The binder covers part of a β-sheet on its target, a chemotaxis phosphatase CheX-like domain-containing protein. This surface offers a largely nonpolar face, flanking loops, and an edge strand whose backbone is free to pair with a partner. Every structure and binding outcome described here is computed, not measured.

Target sequence: MRLDFVKIFVDSTALMFRELIGPTVEVPSIAMKPSPVASREVMAIIGLAGEAQGRVIFDMDLFTAVQLAGHLLGEPSPGMTPLVRSSIAELASMAIGRAISQINDCGTKINMTPPTVITGANLVSYDQCFETLVAPIATAYGEVRVNITIQDLD

Starting binder: NSVDIEVSDGIRARIEEVDNPPGERPMYLIIITLPNGEVLVVGPISADDPEEVIEKLKDILDDVLEYAENN

Computed backbone of the complex, before any changes:
């Protein structure tokens, strides 16, 4: 597990929320959890590839996703519309894209997939080979958890 | 592109290709729907084709069945 990269992903995410929607309070406890990891109603999933591999999953409840999207769009949304899904994907891309640039500047070449947004009443993430670091980030609209698995390729 | 597979009675898996970064191997998600309505999300994982992803699903099948029985 590349704990140095985990910190970059968490800090980049917290900074992005601060810049977009105002002050955030990062909850100081980062937990390492074995799979399966229970999620909330909305997942945005980003694959990581290159000299390191893994994934980042943003999870949040439905209300938080709709509120965050409404803030970005400048108007309330009636629920989890395609536009809300696109907004959540955009947030995930912004947060992780900045982190990827920072990691690349330090000499480790990694790339990200476009985010995949999945919704459901009872979502669970499973990773057979890796433990997951879970960092909750409080926002004005609710908690967003950053779930990170990343390891070097040999 | 997606492939749907019934793994066991009431357990279905969907393998979805995710757009990969340029120069990287294709990546896939495995989305498993349990009888109780839970959805397990596996991946993304790198694979050359969906057949390789199906082999990964088989490797984790016992864990999935055990999870389903306990939840």
């Amino acid at each position: 597990m590349r704990l140095d990269f985990v910190k970059i992903f968490v800090d980049s995410t917290a900074l992005m929320f601060r810049e977009l929607i105002g002050p955030t309070v990062e909850v100081p406890s980062i937990a390492m959890k074995p799979s399966p990891v229970a999620s909330r109603e909305v997942m945005a999933i980003i694959g990581l590839a290159g000299e390191a591999q893994g994934r980042v999953i943003f999870d949040m409840d439905l209300f938080t996703a709709v509120q965050l999207a409404g803030h970005l769009l400048g108007e309330p949304s009636p629920g989890m519309t395609p536009l809300v899904r696109s907004s959540i994907a955009e947030l995930a891309s912004m947060a992780i894209g900045r982190a990827i640039s920072q990691i690349n500047d330090c000499g480790t070449k990694i790339n990200m997939t476009p985010p995949t947004v999945i919704t459901g009443a009872n979502l669970v993430s499973y990773d057979q080979c890796f433990e997951t670091l879970v960092a909750p980030i409080a926002t004005a609209y609710g908690e967003v958890r950053v779930n990170i698995t990343i390891q070097d390729l040999d | 592109n997606s492939v749907d597979i019934e793994v066991s009675d009431g357990i279905r898996a969907r393998i979805e290709e995710v757009d990969n970064p340029p120069g990287e191997r294709p990546m896939y998600l495995i989305i498993i729907t349990l009888p109780n309505g839970e959805v397990l999300v596996v991946g993304p994982i790198s694979a050359d084709d969906p057949e390789e992803v199906i082999e990964k699903l088989k490797d984790i099948l016992d864990d999935v069945l055990e999870y389903a029985e306990n939840n």

At the outset, the binder's fourth strand runs beside target Asn122 to Tyr126, its helix meets target Pro36, Tyr126 and Gln128, and a loop reaches target Asn111 to Pro114. Each step mutates the best design so far and is compared with it.

## Step 1: K56R

Lys56, in the binder's helix, hydrogen-bonds to target Gln128. With arginine, predicted affinity is essentially unchanged, and the mutation is not kept. Arg56 finds no steady partner, which suggests that the original bond contributes little.

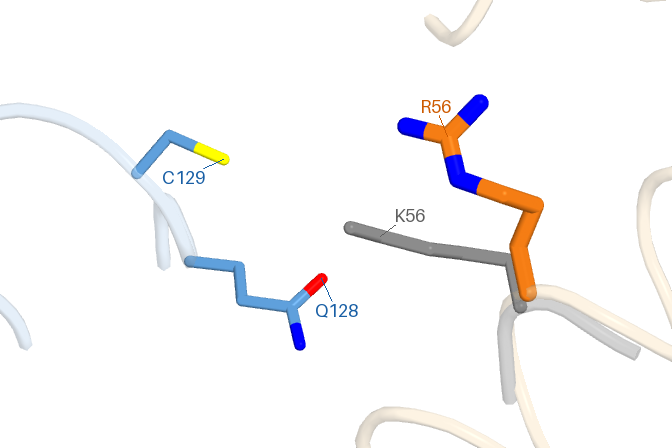
K56R beside target Gln128 and Cys129, with the old side chain gray, the new one orange and target residues blue. In every panel, a dashed line is a polar contact in that particular model; the description keeps to bonds found in a majority of the models.

## Step 2: N20L

The binder's loop residue Asn20 only grazes target Thr113. Leucine is expected to leave affinity about the same and is set aside. It makes no lasting contact, so its nonpolar surface probably goes unused.

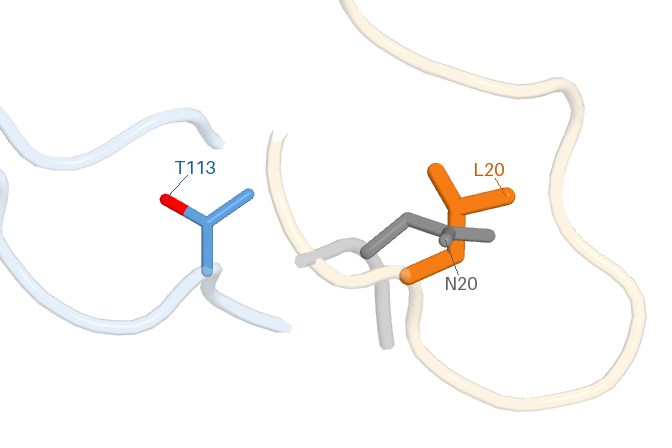
N20L near target Thr113.

## Step 3: G37H+G43I

Binder Gly37 brushes target Asn122, while the backbone of binder Gly43 hydrogen-bonds to target Arg55. Together the mutations are predicted to destabilize the complex, and both glycines stay. Ile43 rests against target Tyr126, and His37 has no steady contact. Binder Val39 loses its backbone bonds as Leu40 and Val42 gain new ones, suggesting that the strand slips into a poorer register. Neither mutation can be blamed alone.

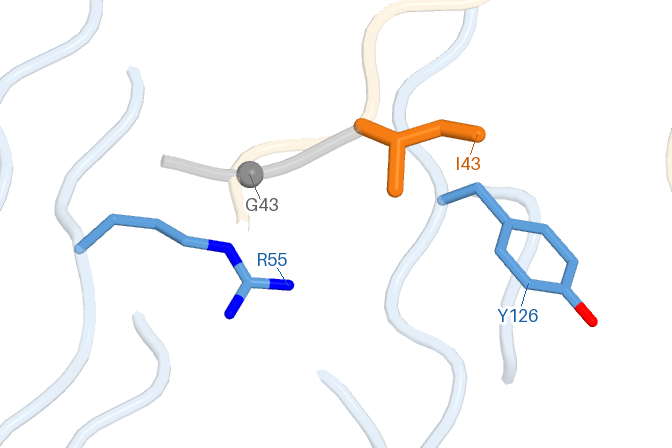
G43I with target Arg55 and Tyr126.

## Step 4: V39L

Binder Val39 pairs through its backbone with target Asn122 and Val124 and touches Leu123. Predicted affinity holds level with leucine, so valine remains. Leu39 preserves these contacts, as is reasonable where the hydrogen bonds involve only main-chain atoms.

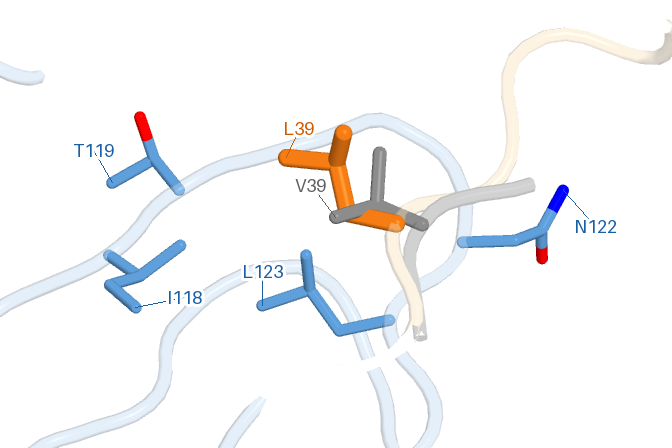
V39L among target Ile118, Asn122 and Leu123.

## Step 5: V39K

The same valine, next to target Leu123, now becomes lysine. No appreciable change in affinity is predicted, and lysine is not adopted. The backbone bonds survive, and the lysine's hydrocarbon stem probably stands in for valine against Leu123.

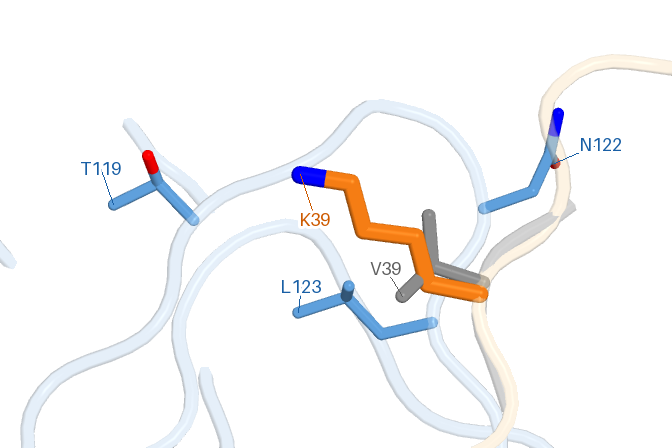
V39K beside target Thr119, Asn122 and Leu123.

## Step 6: V42W

Val42, on the binder's pairing strand, lies against target Tyr126. Tryptophan is expected to enhance affinity, and this variant becomes the best design so far. Trp42 has the same partner, so new contacts do not explain the gain. Its broad indole ring may simply bury more of the tyrosine.

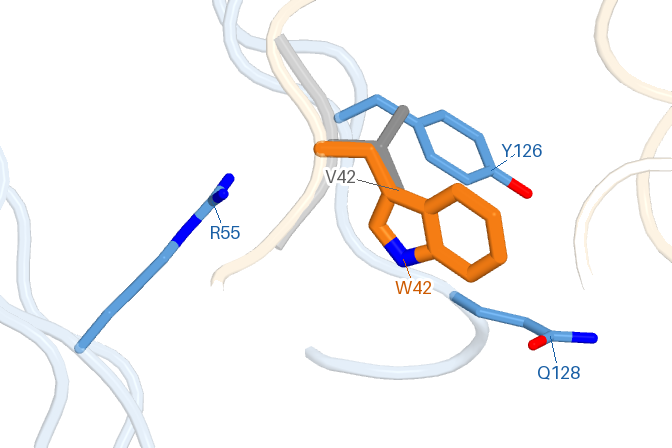
V42W with target Arg55, Tyr126 and Gln128.

## Step 7: Y67L

In the design carrying Trp42, the helix residue Tyr67 sits against target Pro36. Leucine makes little difference to predicted affinity and is not retained. It still reaches Pro36, so this nonpolar contact appears not to need an aromatic ring.

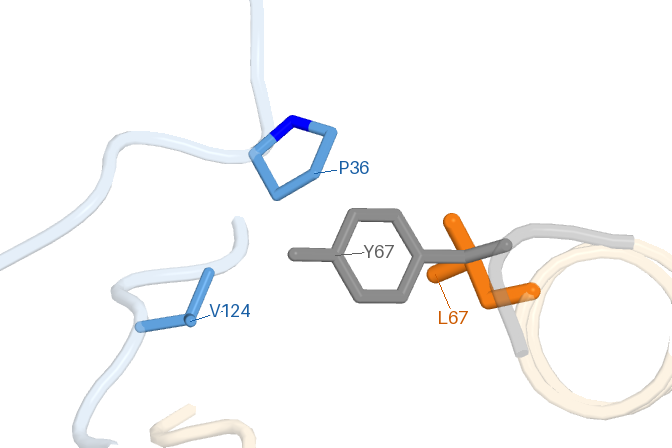
Y67L near target Pro36 and Val124.

## Step 8: V39I+L40N

Binder Val39 pairs with the target's edge strand, and its neighbor Leu40 lightly touches target Val124 and Tyr126. Predicted affinity decreases sharply, and both mutations are discarded. Ile39 keeps the valine's contacts. Asn40 hydrogen-bonds to Tyr126, but in the binder's helix Ile60 leaves target Tyr126 and Gln128, and Asp63 loses its bond to Tyr126. Given the tolerance of position 39, the polar asparagine is the likelier cause, though it is not tested alone.

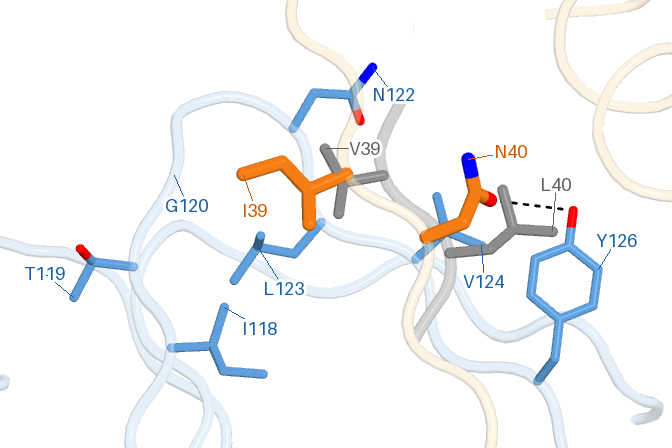
V39I+L40N with target Asn122, Leu123, Val124 and Tyr126.

## Step 9: L40F+Y67M

Binder Leu40 skims target Val124 and Tyr126, while binder Tyr67 meets target Pro36. The complex is predicted to be about as stable as before, and neither mutation is kept. Phe40 contacts Pro36, Val124 and Tyr126, and Met67 contacts Pro36 and Tyr126. Binder Asp63 loses its bond to Tyr126, so gains and losses may cancel.

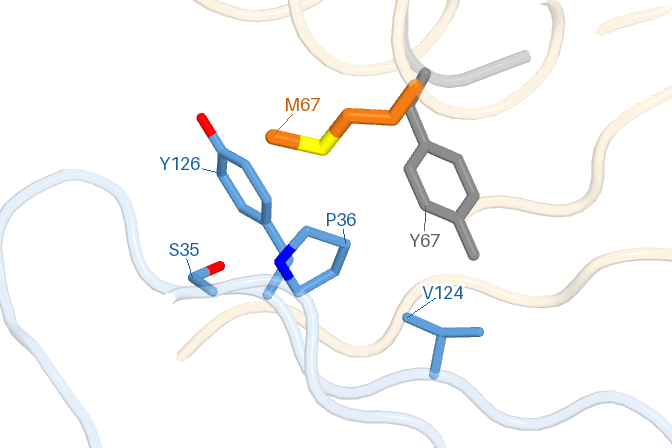
Y67M with target Pro36, Val124 and Tyr126.

## Step 10: P44F

Pro44, just past the binder's pairing strand, nestles against target Ile45, Gly47 and Arg55. Phenylalanine is expected to reduce affinity greatly, so proline stays. The ring keeps those partners and adds target Ile46, but binder Gly43 loses its bond to Arg55, and binder Val41 parts from target Ile118. Extra bulk, or the loss of proline's rigidity, probably disturbs the surrounding fit.

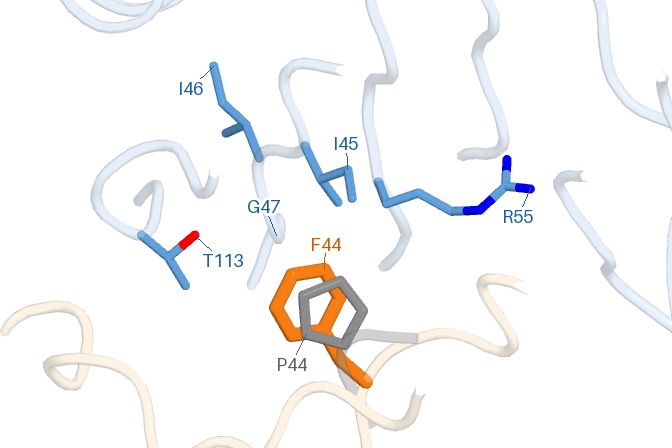
P44F with target Ile45, Ile46, Gly47 and Arg55.

## Step 11: D19E+I60V

Binder Asp19 has only marginal contact with target Pro114 at this stage, and binder Ile60 leans on target Tyr126 and Gln128. Predicted affinity increases, and both mutations join Trp42 in the best design so far. Glu19 settles against Pro114, while Val60 keeps the isoleucine's partners. Binder Pro21 gains contact with target Met112, and binder Met27 with target Ala49 and Thr113, although binder Pro44 leaves target Arg55. The longer glutamate may seat the loop better, but the mutations' effects cannot be separated.

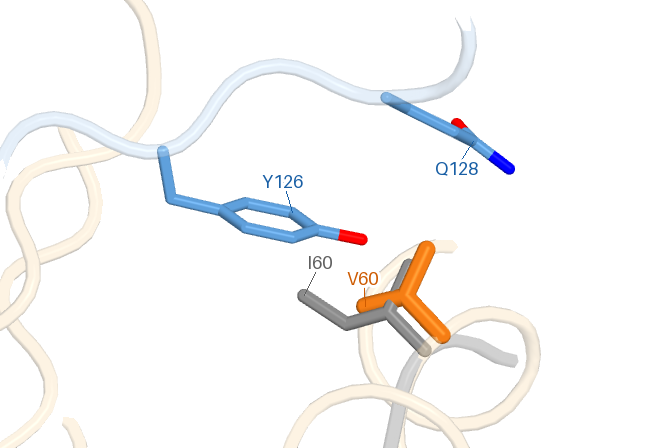
I60V beside target Tyr126 and Gln128.

## Step 12: D63E

Binder Asp63 now scarcely reaches target Tyr126. Lengthening it to glutamate is predicted to be neutral for affinity, and aspartate remains. Glu63 both touches and hydrogen-bonds to the tyrosine, but the cost of desolvating and ordering a flexible side chain may offset the benefit.

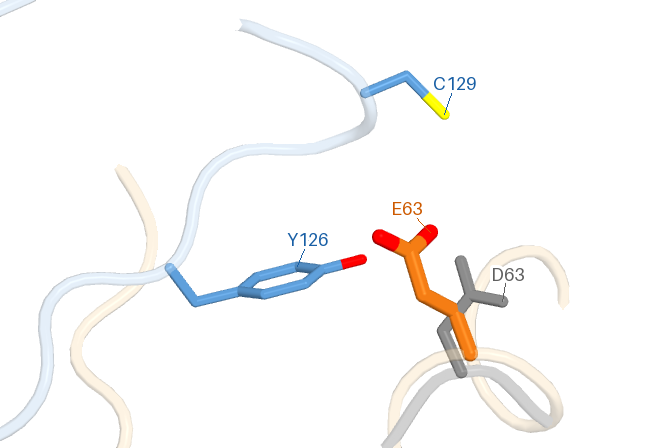
D63E near target Tyr126 and Cys129.

## Step 13: V41I

Binder Val41 contacts target Met43, Ile45 and Ile118, and its backbone bonds to target Arg55, Val124 and Tyr126. Isoleucine leaves predicted affinity much as it was and is not kept. It retains all but the Ile45 contact, suggesting that valine already fills this patch adequately.

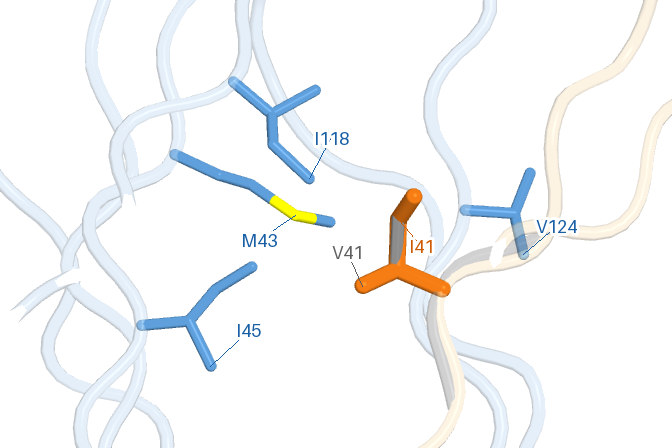
V41I among target Met43, Ile45, Ile118 and Val124.

## Step 14: S8A+V41I

The mutation of binder Val41, over the target's nonpolar face, recurs alongside one at binder Ser8, which has no steady target contact. Expected affinity again hardly moves, and neither is carried forward. Ile41 behaves as before and Ala8 stays out of the interface, which probably explains its lack of effect.

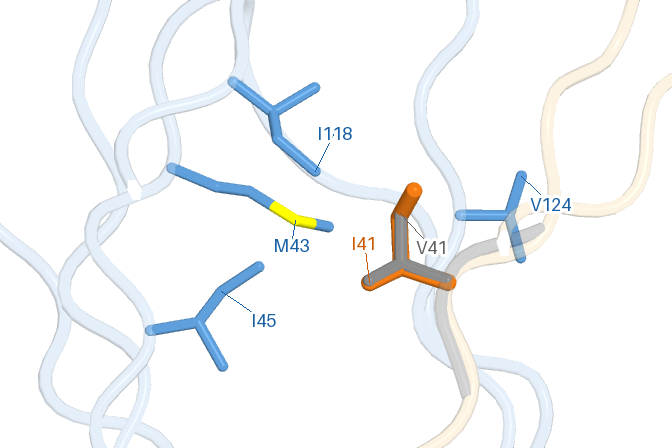
V41I, here made together with S8A, beside target Met43, Ile45 and Ile118.

## Step 15: P21E+E24Q

In the binder's loop, Pro21 touches target Ala49 and Asn111 to Thr113, and Glu24 also meets Ala49. The mutations are predicted neither to stabilize nor to destabilize the complex appreciably, and are dropped. Glu21 retains only Asn111, and Gln24 makes only glancing contacts. New hydrogen bonds, from binder Asn20 to target Asn111 and binder Ser46 to target Gln53, may compensate.

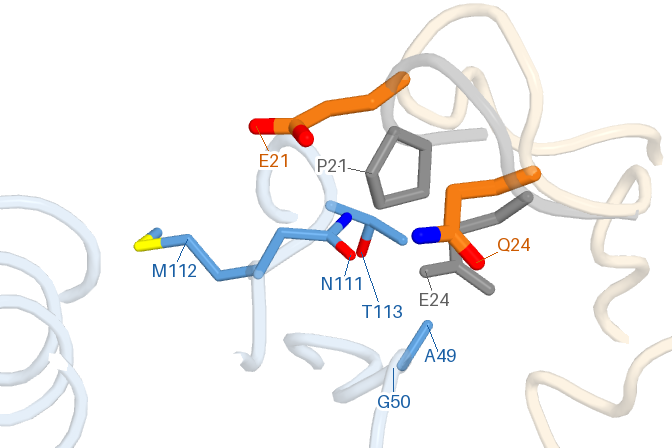
P21E+E24Q with target Ala49, Gly50 and Asn111 to Thr113.

## Step 16: V39S

Binder Val39 still adjoins target Leu123 and pairs with Asn122 and Val124. With serine, predicted affinity is similar, and valine stays. Ser39 gives up Leu123 but holds the backbone bonds, implying that the main chain matters most here.

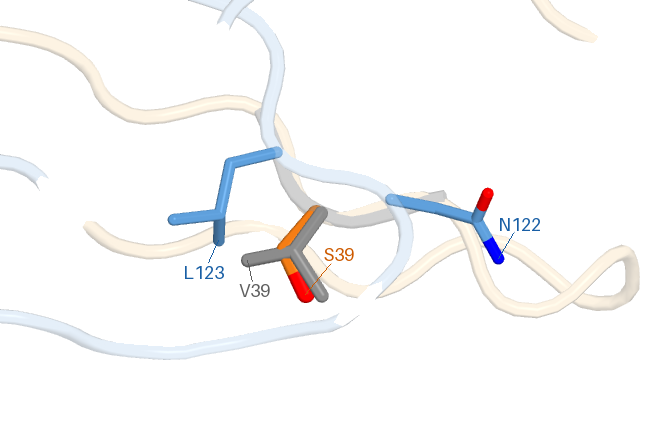
V39S beside target Asn122 and Leu123.

## What the target wants

The best design overall carries D19E+V42W+I60V. Its interface is modelled with confidence, and its predicted affinity is far above that of the starting binder.

Final binder: NSVDIEVSDGIRARIEEVENPPGERPMYLIIITLPNGEVLVWGPISADDPEEVIEKLKDVLDDVLEYAENN

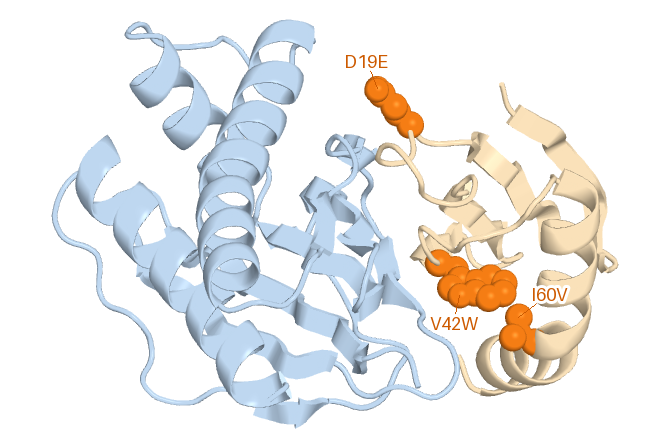
The final complex, with the target pale blue, the binder pale orange and the side chains changed by D19E+V42W+I60V as orange spheres.

The predictions favor a binder strand held in register with the target's edge by the backbones of positions 39 and 41. Position 39 accepts nonpolar, charged or small polar side chains, while valine or isoleucine at 41 suits the nonpolar face. Around target Tyr126, they favor hydrophobic cover from the binder: tryptophan at 42, an aliphatic residue at 60 and probably a nonpolar one at 40. Glu19 and Val60 are favored as a pair, and tyrosine, leucine or methionine at binder position 67 can each meet target Pro36.

The predictions argue against a bulky ring in place of binder Pro44 and, less certainly, against replacing Gly43 or making Leu40 polar. Added side-chain hydrogen bonds bring no evident predicted gain, and new contacts appear to be a poor trade when they disturb the strand pairing or the helix's hold on target Tyr126.